# Covering a strand-and-loop face of a thioesterase-like protein with a nanobody

## The surface under the binder

The surface we set out to cover was mostly the exposed face of several strands, edged by loops, with acidic, basic and greasy patches close together. It belongs to a fluoroacetyl-CoA-specific thioesterase-like domain-containing protein from Actinomycetes. Every structure and every binding effect in this talk was computed by a model that predicts complexes and scores their interfaces; nothing was measured, and whether any of these designs really binds is unknown.

Target sequence: MKPSTTELSCTVRHRVADRDTAAHWGNDLPVLATPVLLWLGETTAMRAVEEHLEDGEMTVGVSHDSAHLAPTPQGREVRISARLVERRGRRLVFEVAAYDDWELVFQGRHTRAVVRRDDFVELVRGKSEAAAGVTP

Starting nanobody: QVQLQESGGGLVQPGGSLRLSCAASGLNSKYYVMSWYRQAPGKERELVATTGSETSFAQYADSVKGRFTISRDNAKNTVSLQMNSLKPEDTAVYYCNLRLSSYSSRTDYWGQGTQVTVSS

Folding the sequences together gives this model.
């Protein structure tokens, strides 16, 4: 990954669609589902560093330490922001936050790892070809 | 119990600066929101600035953008408001707010308020 003296951040606007609601995720509520916020946080973090990856590099999700603080109704907009705050070798730590029109609704940290795409694809392929399970 | 201690208000000339501070005690969560509100005589209380743990994502009222900066010391649970280029219309009582939210509930704690007066 390329070095940078510039703050790497991104903000994405997203309108809560029917597919984004808790009703679609197994609860009958027309409000933004927590898994969708986690997904939006990941894609926003990916965009924040996209132009600083070298050819053949990508990032993969590692962990989240975050909270969904308040519900957002279907049809309303959320603004998701991610900023790279720490770089430890191949690990990238992002602060992630989201606001709706009323308040901060999500905040926390997300960790990703920089990998060589070809190496990661080969790892997955090797696993898919291995015998599954443990012999009794 | 959460308690807030505010400081830093006063009288200042137009174009001047003030720094407000608010320290929180009694917190058991890292997921809290700190805000500054203000209320001028005869007006409703309005949000001035708000932030979670990452102040680069802070939000500001349009009337103060570019002039006010909220900052937060997470180790000391302290929020500050740097107010530059002050105008007479910034005259108000300023309140610190701390919001503890879980998805299903929220609790707001308020400071006592500090007077900011901008006049010639």
């Amino acid at each position: 990954m390329k070095p940078s003296t510039t703050e790497l951040s991104c903000t994405v606007r997203h309108r809560v669609a029917d597919r984004d609601t808790a009703a679609h995720w197994g609860n009958d509520l027309p409000v933004l589902a927590t898994p969708v916020l986690l997904w939006l946080g990941e894609t926003t973090a990916m965009r924040a560093v996209e132009e600083h990856l070298e050819d053949g590099e990508m990032t993969v999700g590692v962990s989240h330490d975050s909270a969904h603080l308040a519900p957002t109704p279907q049809g309303r907009e959320v603004r998701i922001s991610a900023r790279l705050v720490e770089r430890r070798g191949r690990r990238l730590v992002f602060e992630v936050a989201a606001y709706d029109d009323w308040e901060l609704v999500f905040q926390g940290r997300h960790t990703r790892a920089v990998v060589r795409r070809d190496d990661f694809v080969e790892l997955v392929r090797g696993k898919s070809e291995a015998a599954a399970g443990v012999t009794p | 119990q959460v308690q807030l201690q505010e400081s830093g208000g006063g009288l200042v000339q137009p174009g001047g600066s003030l720094r407000l501070s608010c320290a929180a005690s009694g917190l058991n969560s890292k997921y809290y929101v700190m805000s500054w509100y203000r209320q001028a005589p005869g007006k409703e209380r309005e949000l001035v600035a708000t932030t979670g743990s990452e102040t680069s994502f802070a939000q500001y009222a349009d009337s103060v953008k570019g002039r006010f900066t909220i900052s937060r010391d997470n180790a000391k649970n302290t929020v500050s408001l740097q107010m530059n280029s002050l105008k007479p219309e910034d005259t108000a009582v300023y309140y610190c707010n701390l919001r503890l939210s879980s998805y299903s509930s929220r609790t707001d704690y308020w400071g006592q308020g500090t007077q900011v007066t901008v006049s010639s």

In the starting model, the binder's CDR1 sat over target residues D65, S66 and A67, with K30 forming a salt bridge to D65 and Y31 hydrogen-bonding there too. CDR2 crossed the strands: F57 lay against S81, A82, R83, E95, V96 and A97, while S53 met Q107. CDR3 covered the loops, where Y103 touched H68, A70 and P71, and R99 and R106 both paired with E103. Each candidate below was built on the parent, meaning the best design up to that point.

## The CDR2 tip at Q107

The first candidate carried S to G at position 53, at the tip of CDR2. It was expected to be a stronger binder than the starting design, and it became the parent. S53 had bonded to the target's Q107 through both its backbone and its side chain; G53 kept only the backbone bond. Next door, the binder's E54 let go of R83 and moved away from E95, making a backbone hydrogen bond to Q107 instead. Relief from the like charge of E95 may have helped, though a salt bridge was given up for it.

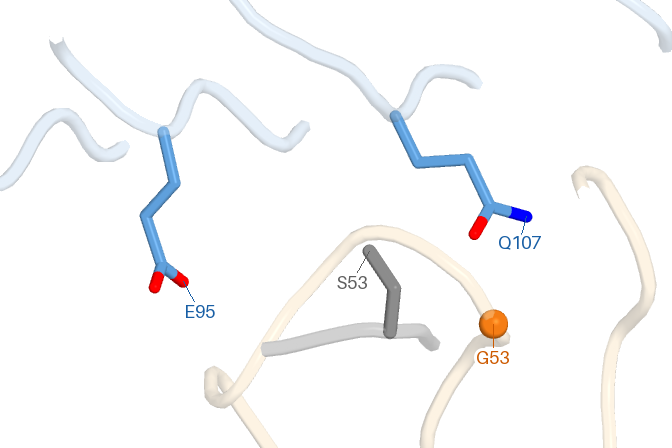
S to G at position 53, with the old side chain in gray, the new one in orange and the target's E95 and Q107 in blue. Each close-up shows one of several predicted models, with close polar atoms joined by dashes; the text follows the consensus of the predictions, so the two can differ.

## CDR1 and the strands around R83

Three mutations came next: Y to L at position 32 in CDR1, and S to A at 56 and F to Y at 57 in CDR2. The calculation strongly disfavored this candidate, so the parent stayed. L32 kept the backbone hydrogen bond to Q107, and Y57 still covered S81, A82, R83 and A97, adding a bond to the backbone of A82. A56, however, has no hydroxyl, so the side-chain bonds to the target's R83 and E95 disappeared. The neighboring Y31 also lost its bonds to D65 and S66. Lost polar contacts are a plausible reason, but the three mutations were never separated.

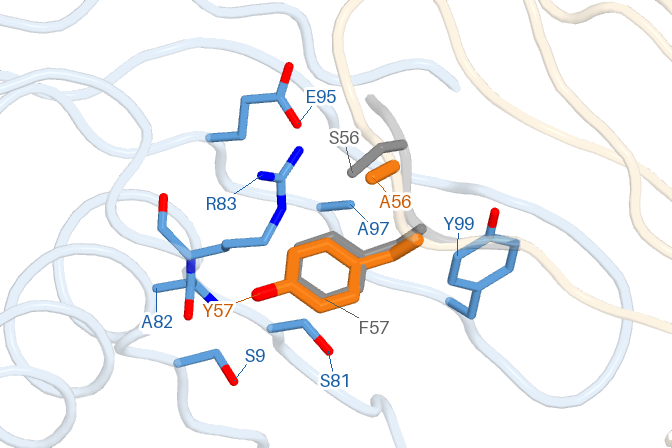
S to A at position 56 and F to Y at position 57, near the target's S81, A82, R83, E95, A97 and Y99.

Another candidate combined Y to R at position 31 in CDR1, G to A at 52 in CDR2 and R to F at 99 in CDR3. Predicted binding was greatly reduced, and the parent was kept. In the parent, Y31 bonded with D65 and S66 and lay over S66, A67 and Q107, G52 only grazed L104 and Q107, and R99 paired with E103. The model could not settle on a placement for the new version, so there were no new contacts to compare. One likely contributor was F99, which has no charge to offer the acidic E103.

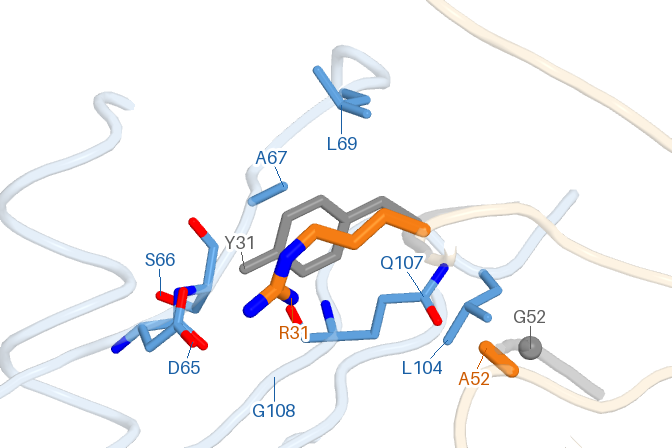
Y to R at position 31 and G to A at position 52, laid onto the earlier design's pose, near the target's D65, S66, A67, L104 and Q107.

## The turn and base of CDR2

Position 53 came up again, this time as a single mutation from G to A. Although it adds just one methyl group, the candidate was expected to be a far weaker binder, and G53 remained in the parent. The backbone bond to Q107 survived. What changed was E54, which swung back to pair with R83 and again sat close to the target's E95, while T50 lost its backbone bond to Y99. The return of that like charge fits the poor result, as its removal fitted the earlier gain.

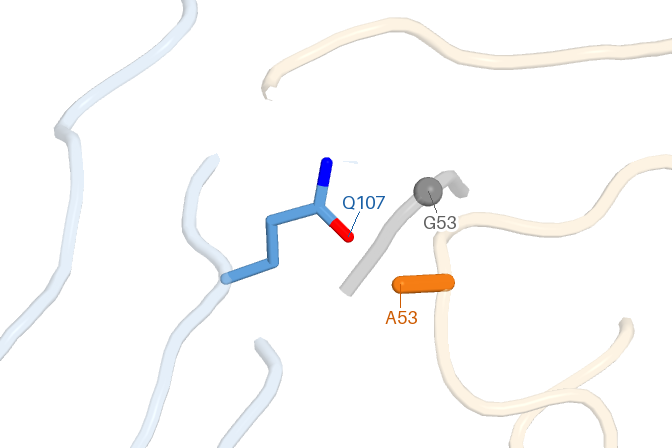
G to A at position 53, beside the target's Q107.

T to A at position 51, also in CDR2, was tested alone. It was strongly disfavored by the calculation, and the parent did not change. This is a puzzling one, because T51 had made only slight contact with the target's Y99 and L104. The visible losses were over in CDR1, where Y31 no longer bonded to D65 or S66. The contacts do not explain why a change at position 51 should reach that far.

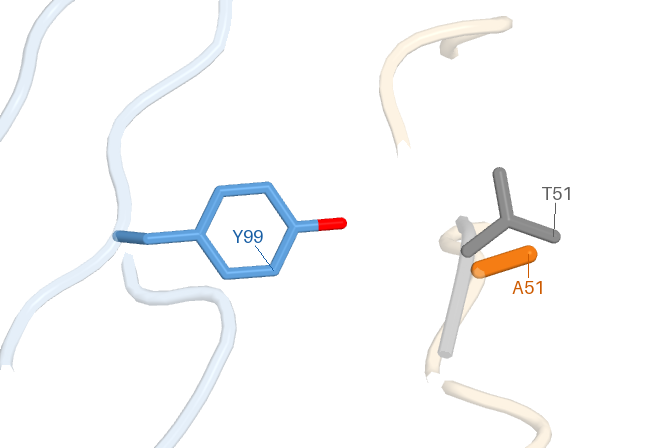
T to A at position 51, near the target's Y99.

## CDR1 and CDR3 beside S66 and L69

The next pair was Y to W at position 31 in CDR1 and S to D at 101 in CDR3. Predicted binding was about level with the parent, which was retained. W31 gave up the tyrosine's hydrogen bonds to D65 and S66 but spread over more of the target, touching D65, S66, A67, L69, Q107 and G108. At 101, the side-chain bond to the backbone of L69 was lost, while neighboring S102 bonded to L69 and E103. A broader aromatic surface may have made up for the lost polar contacts.

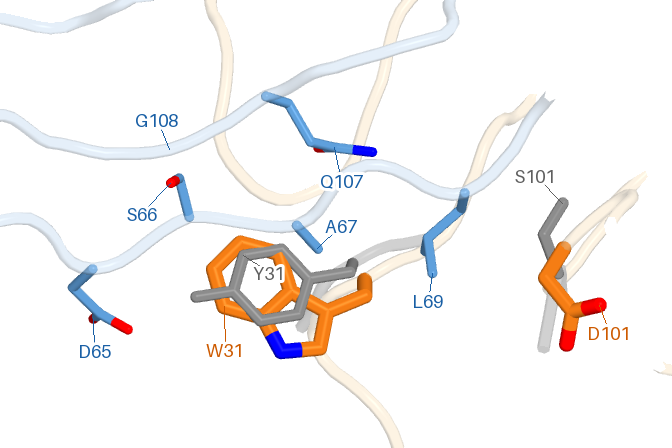
Y to W at position 31 and S to D at position 101, near the target's D65, S66, A67, L69, Q107 and G108.

S to D at position 101 was then tried alone, and it too left predicted binding essentially unchanged. The parent kept its serine. D101 still lay against L69 of the target, and S102 again picked up bonds to L69 and E103. R106, though, lost its salt bridge with E103. Gains and losses appear to have balanced, so aspartate was tolerated here without being an improvement.

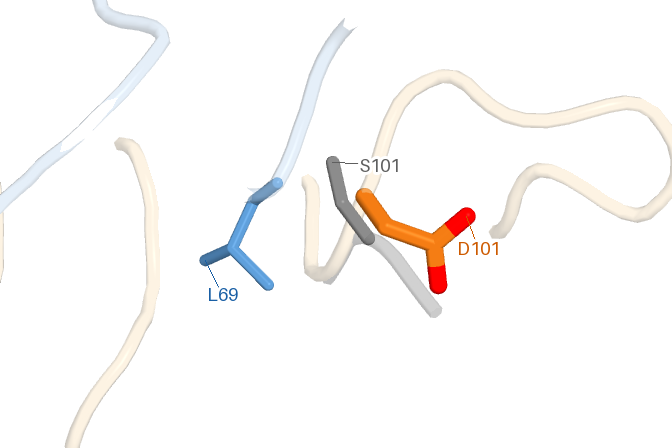
S to D at position 101, beside the target's L69.

## CDR2 over Y99 and its neighbors

Here the mutations were Y to T at position 32 in CDR1, with G to E at 52 and A to V at 58 in CDR2. The candidate was expected to be a much weaker binder, and the parent carried on. Y32 had offered a backbone bond to Q107, while G52 and A58 had only light contact with the target. With all three changed, the model found no reliable arrangement. E52 places a bulky charge where glycine had sat near the greasy L104, which may have hurt, but the trio gives no way to assign the blame.

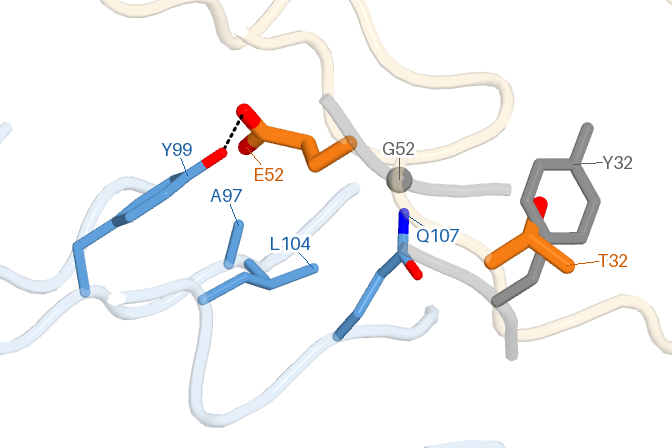
Y to T at position 32 and G to E at position 52, near the target's A97, Y99, L104 and Q107.

T to N at position 50 and A to V at 58, both in CDR2, were joined by R to S at 106 in CDR3. The calculation disfavored this combination by a large margin, leaving the parent in place. N50 replaced a backbone bond to Y99 with a side-chain one, and V58 touched Y99 as lightly as A58 had. S106 has no charge to pair with E103, so that salt bridge was gone. That loss cannot be the whole story, since D101 had also cost the bridge without lowering the prediction.

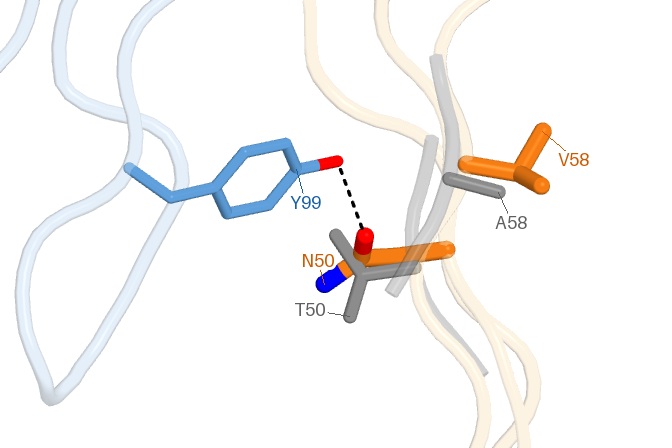
T to N at position 50 and A to V at position 58, near the target's Y99.

At position 59, toward the end of CDR2, Q was changed to Y. This candidate came out about even with the parent, and Q59 was kept. The glutamine had bonded to the target's R79 and rested against Y99; the tyrosine lost the first contact and kept the second. An aromatic side chain beside Y99 may have offset the missing hydrogen bond.

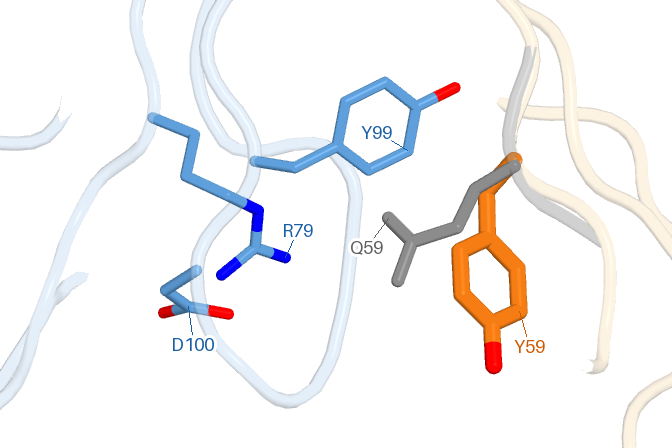
Q to Y at position 59, near the target's R79, Y99 and D100.

## CDR1 at D65, CDR3 at the A70 loop

Y to F at position 31 was paired with S to Y at 101. Predicted binding fell sharply, and neither mutation was carried forward. F31 lacks the hydroxyl that Y31 had used with D65 and S66, and Y101 is far bulkier than the serine that had bonded to L69. The model could not place the complex with any confidence. Crowding at 101 is one possible reason, but the pair was not split.

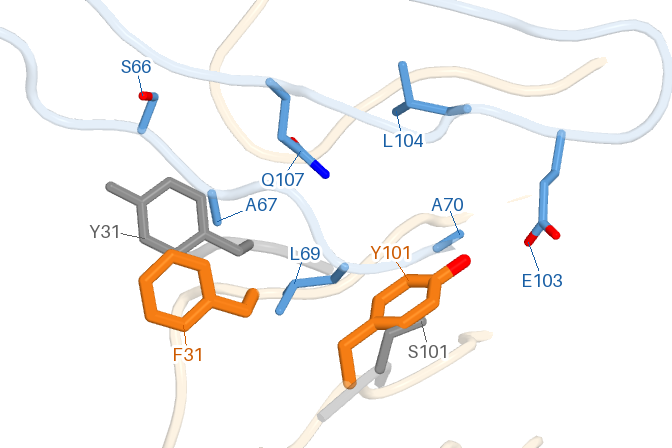
Y to F at position 31 and S to Y at position 101, laid onto the earlier design's pose, near the target's S66, A67, L69, A70 and Q107.

The following candidate again had Y to W at position 31, now with Y to L at 103 in CDR3. It was favored by the calculation and became the new parent. W31 covered D65, S66, A67 and Q107 and added a backbone bond to Q107, at the cost of the tyrosine's bonds to D65 and S66. L103 moved from L69 to a pocket of contacts with the target's H68, A70 and P71. A greasy leucine suits A70 and P71, which may be part of the gain. W31 had been neutral alongside D101, but L103 was not tested alone, so the credit stays shared.

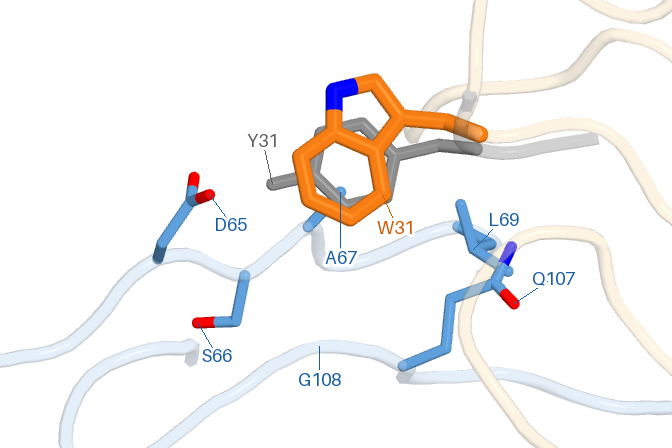
Y to W at position 31, near the target's D65, S66, A67, L69, Q107 and G108.

## All three loops revisited

On this new parent, T to D at position 50 and E to L at 54 in CDR2 were combined with S to G at 101 in CDR3. The candidate was expected to be a weaker binder, and the parent held. D50 still reached Y99, and L54 extended its contact from Q107 to G108. G101, with no side chain, lost the bond to L69's backbone. Elsewhere, F57 lost backbone bonds to E95 and Y99, and Q59 lost R79. The shortage of hydrogen bonds is the most visible reason, with no single mutation to blame.

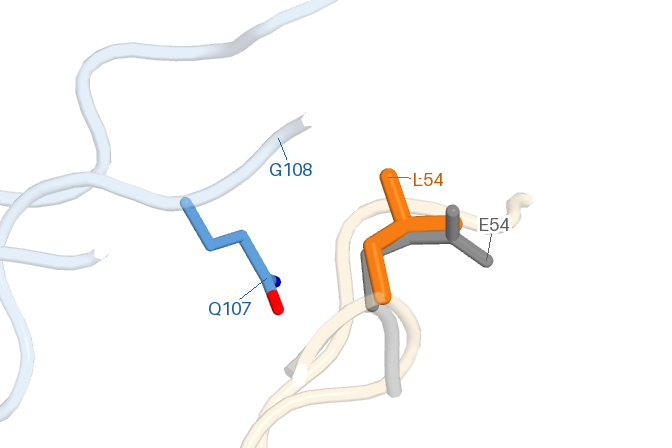
E to L at position 54, near the target's Q107 and G108.

V to I at position 33 in CDR1 went together with L to V at 103 in CDR3. Predicted binding was reduced, so L103 and V33 stayed in the parent. I33 reached L69 as well as L104, a small extension. V103, by contrast, had no lasting contact with the target, where L103 had touched H68, A70 and P71. Valine's shorter side chain probably failed to fill that space, although the two mutations were tested only together.

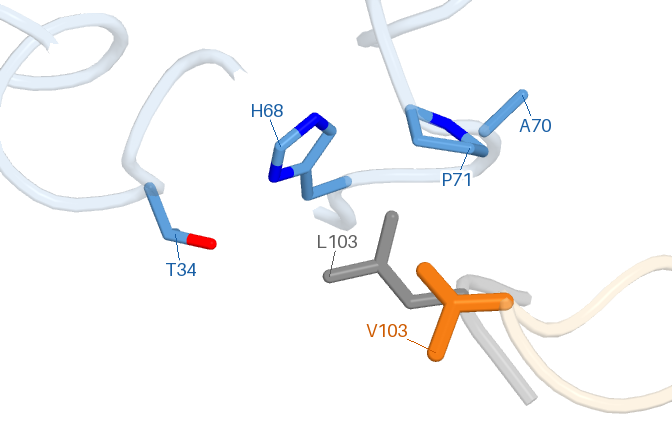
L to V at position 103, near the target's T34, H68, A70 and P71.

Next, W at position 31 went back to Y, while E at 54 became F. Predicted binding was practically the same, and the parent was unchanged. Y31 regained a bond to D65 but covered less of the target than tryptophan had. F54 spread across D65, Q107, G108 and R109. The added aromatic surface at 54 may have balanced the smaller ring at 31.

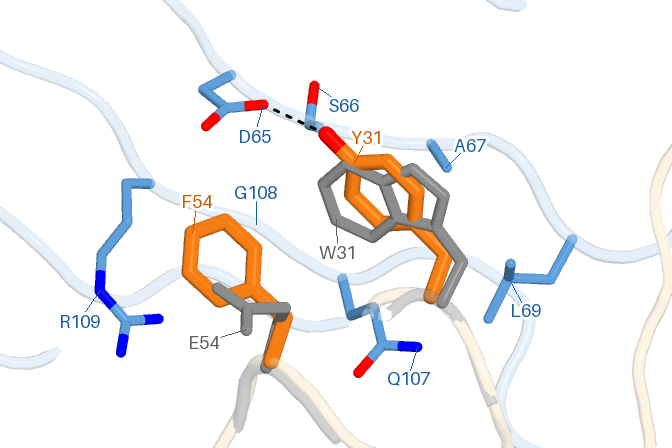
W to Y at position 31 and E to F at position 54, near the target's D65, S66, A67, Q107, G108 and R109.

Three CDR2 mutations followed: T to A at position 50, T to D at 55 and F to E at 57. The calculation strongly disfavored them as a group, and the parent survived. F57 had been the broad contact over S81, A82, R83, E95 and A97, and T55 had bonded to E95. No dependable pose emerged for the replacement. D55 and E57 both bring negative charge toward the target's E95, a likely source of repulsion.

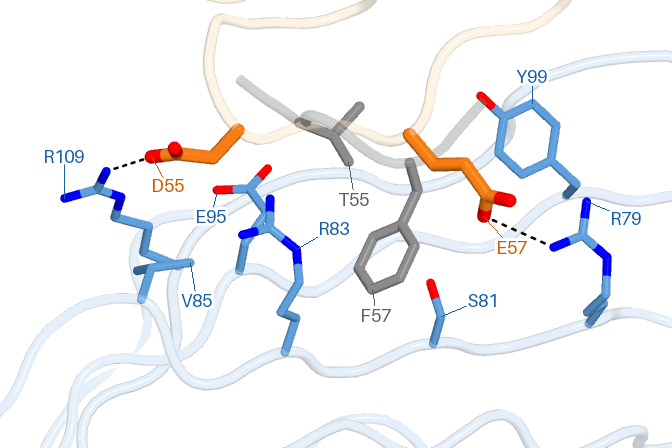
T to D at position 55 and F to E at position 57, near the target's R79, S81, R83, E95, Y99 and R109.

The tip of CDR2 was then changed at three neighboring positions: G to T at 53, E to F at 54 and T to S at 55. This candidate was expected to be a stronger binder and replaced the parent. T53 kept the backbone bond to Q107 and added one from its side chain. F54 lay against E95, G108 and R109, while S55 lost steady contact. Backbone bonds from Y32 to Q107 and from T50 to Y99 also went. An uncharged aromatic near E95 may suit the site better than glutamate, but the three mutations share the credit.

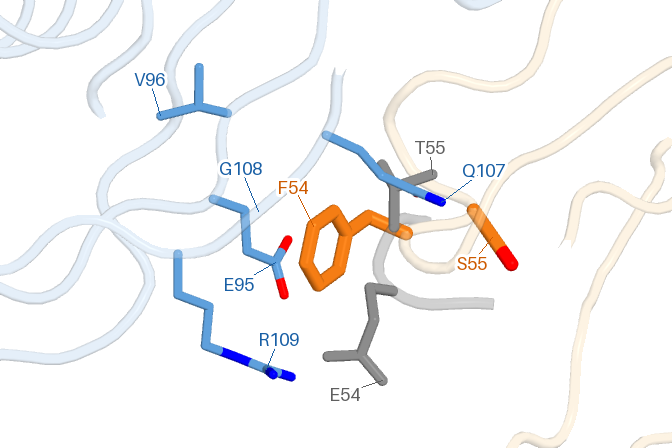
E to F at position 54 and T to S at position 55, with the old binder laid onto the new pose, near the target's E95, V96, Q107, G108 and R109.

## The assembled interface

That candidate was the overall best, and its predicted binding was far better than that of the starting design. It differed from the start by W31, T53, F54, S55 and L103.

Best design: QVQLQESGGGLVQPGGSLRLSCAASGLNSKWYVMSWYRQAPGKERELVATTGTFSSFAQYADSVKGRFTISRDNAKNTVSLQMNSLKPEDTAVYYCNLRLSSLSSRTDYWGQGTQVTVSS

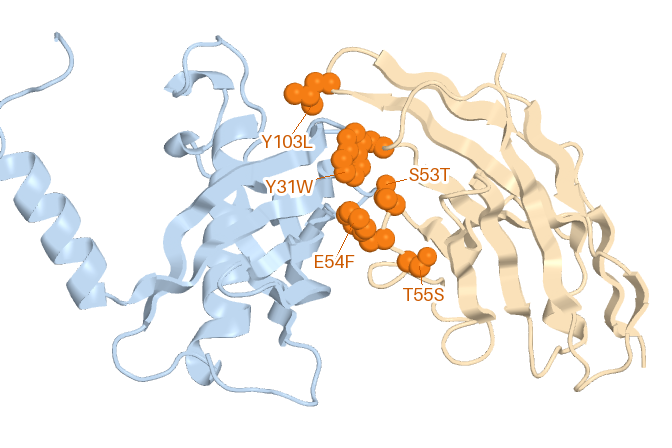
The whole final complex, with the target in pale blue, the binder in pale orange and the side chains that differ from the start as orange spheres.

## What this target wants from a binder

The predictions favored a large aromatic at position 31, over D65, S66 and A67. Tryptophan and tyrosine both served, while arginine and phenylalanine appeared only in failed combinations. At 57, phenylalanine was the broad anchor across the strands; tyrosine and glutamate there also failed only in company.

Position 53 was sensitive. Glycine improved on serine and alanine was poor, yet threonine succeeded alongside F54 and S55. At 54, phenylalanine was neutral in one combination and part of a gain in another, which favors an uncharged aromatic over an acid beside E95. T51 was best left alone, for reasons the contacts did not show.

In CDR3, the predictions favored leucine at 103, against H68, A70 and P71, with valine probably too short. At 101, serine and aspartate were equivalent, and the glycine and tyrosine versions fell short in mixed sets. Basic residues suited the acidic spots: K30 met D65, and R99 and R106 met E103, although the R106 bridge could lapse without a predicted cost. Position 59 accepted glutamine or tyrosine against Y99.

What the predictions advised against was added negative charge near E95, and the loss of side chains that fill the greasy spots.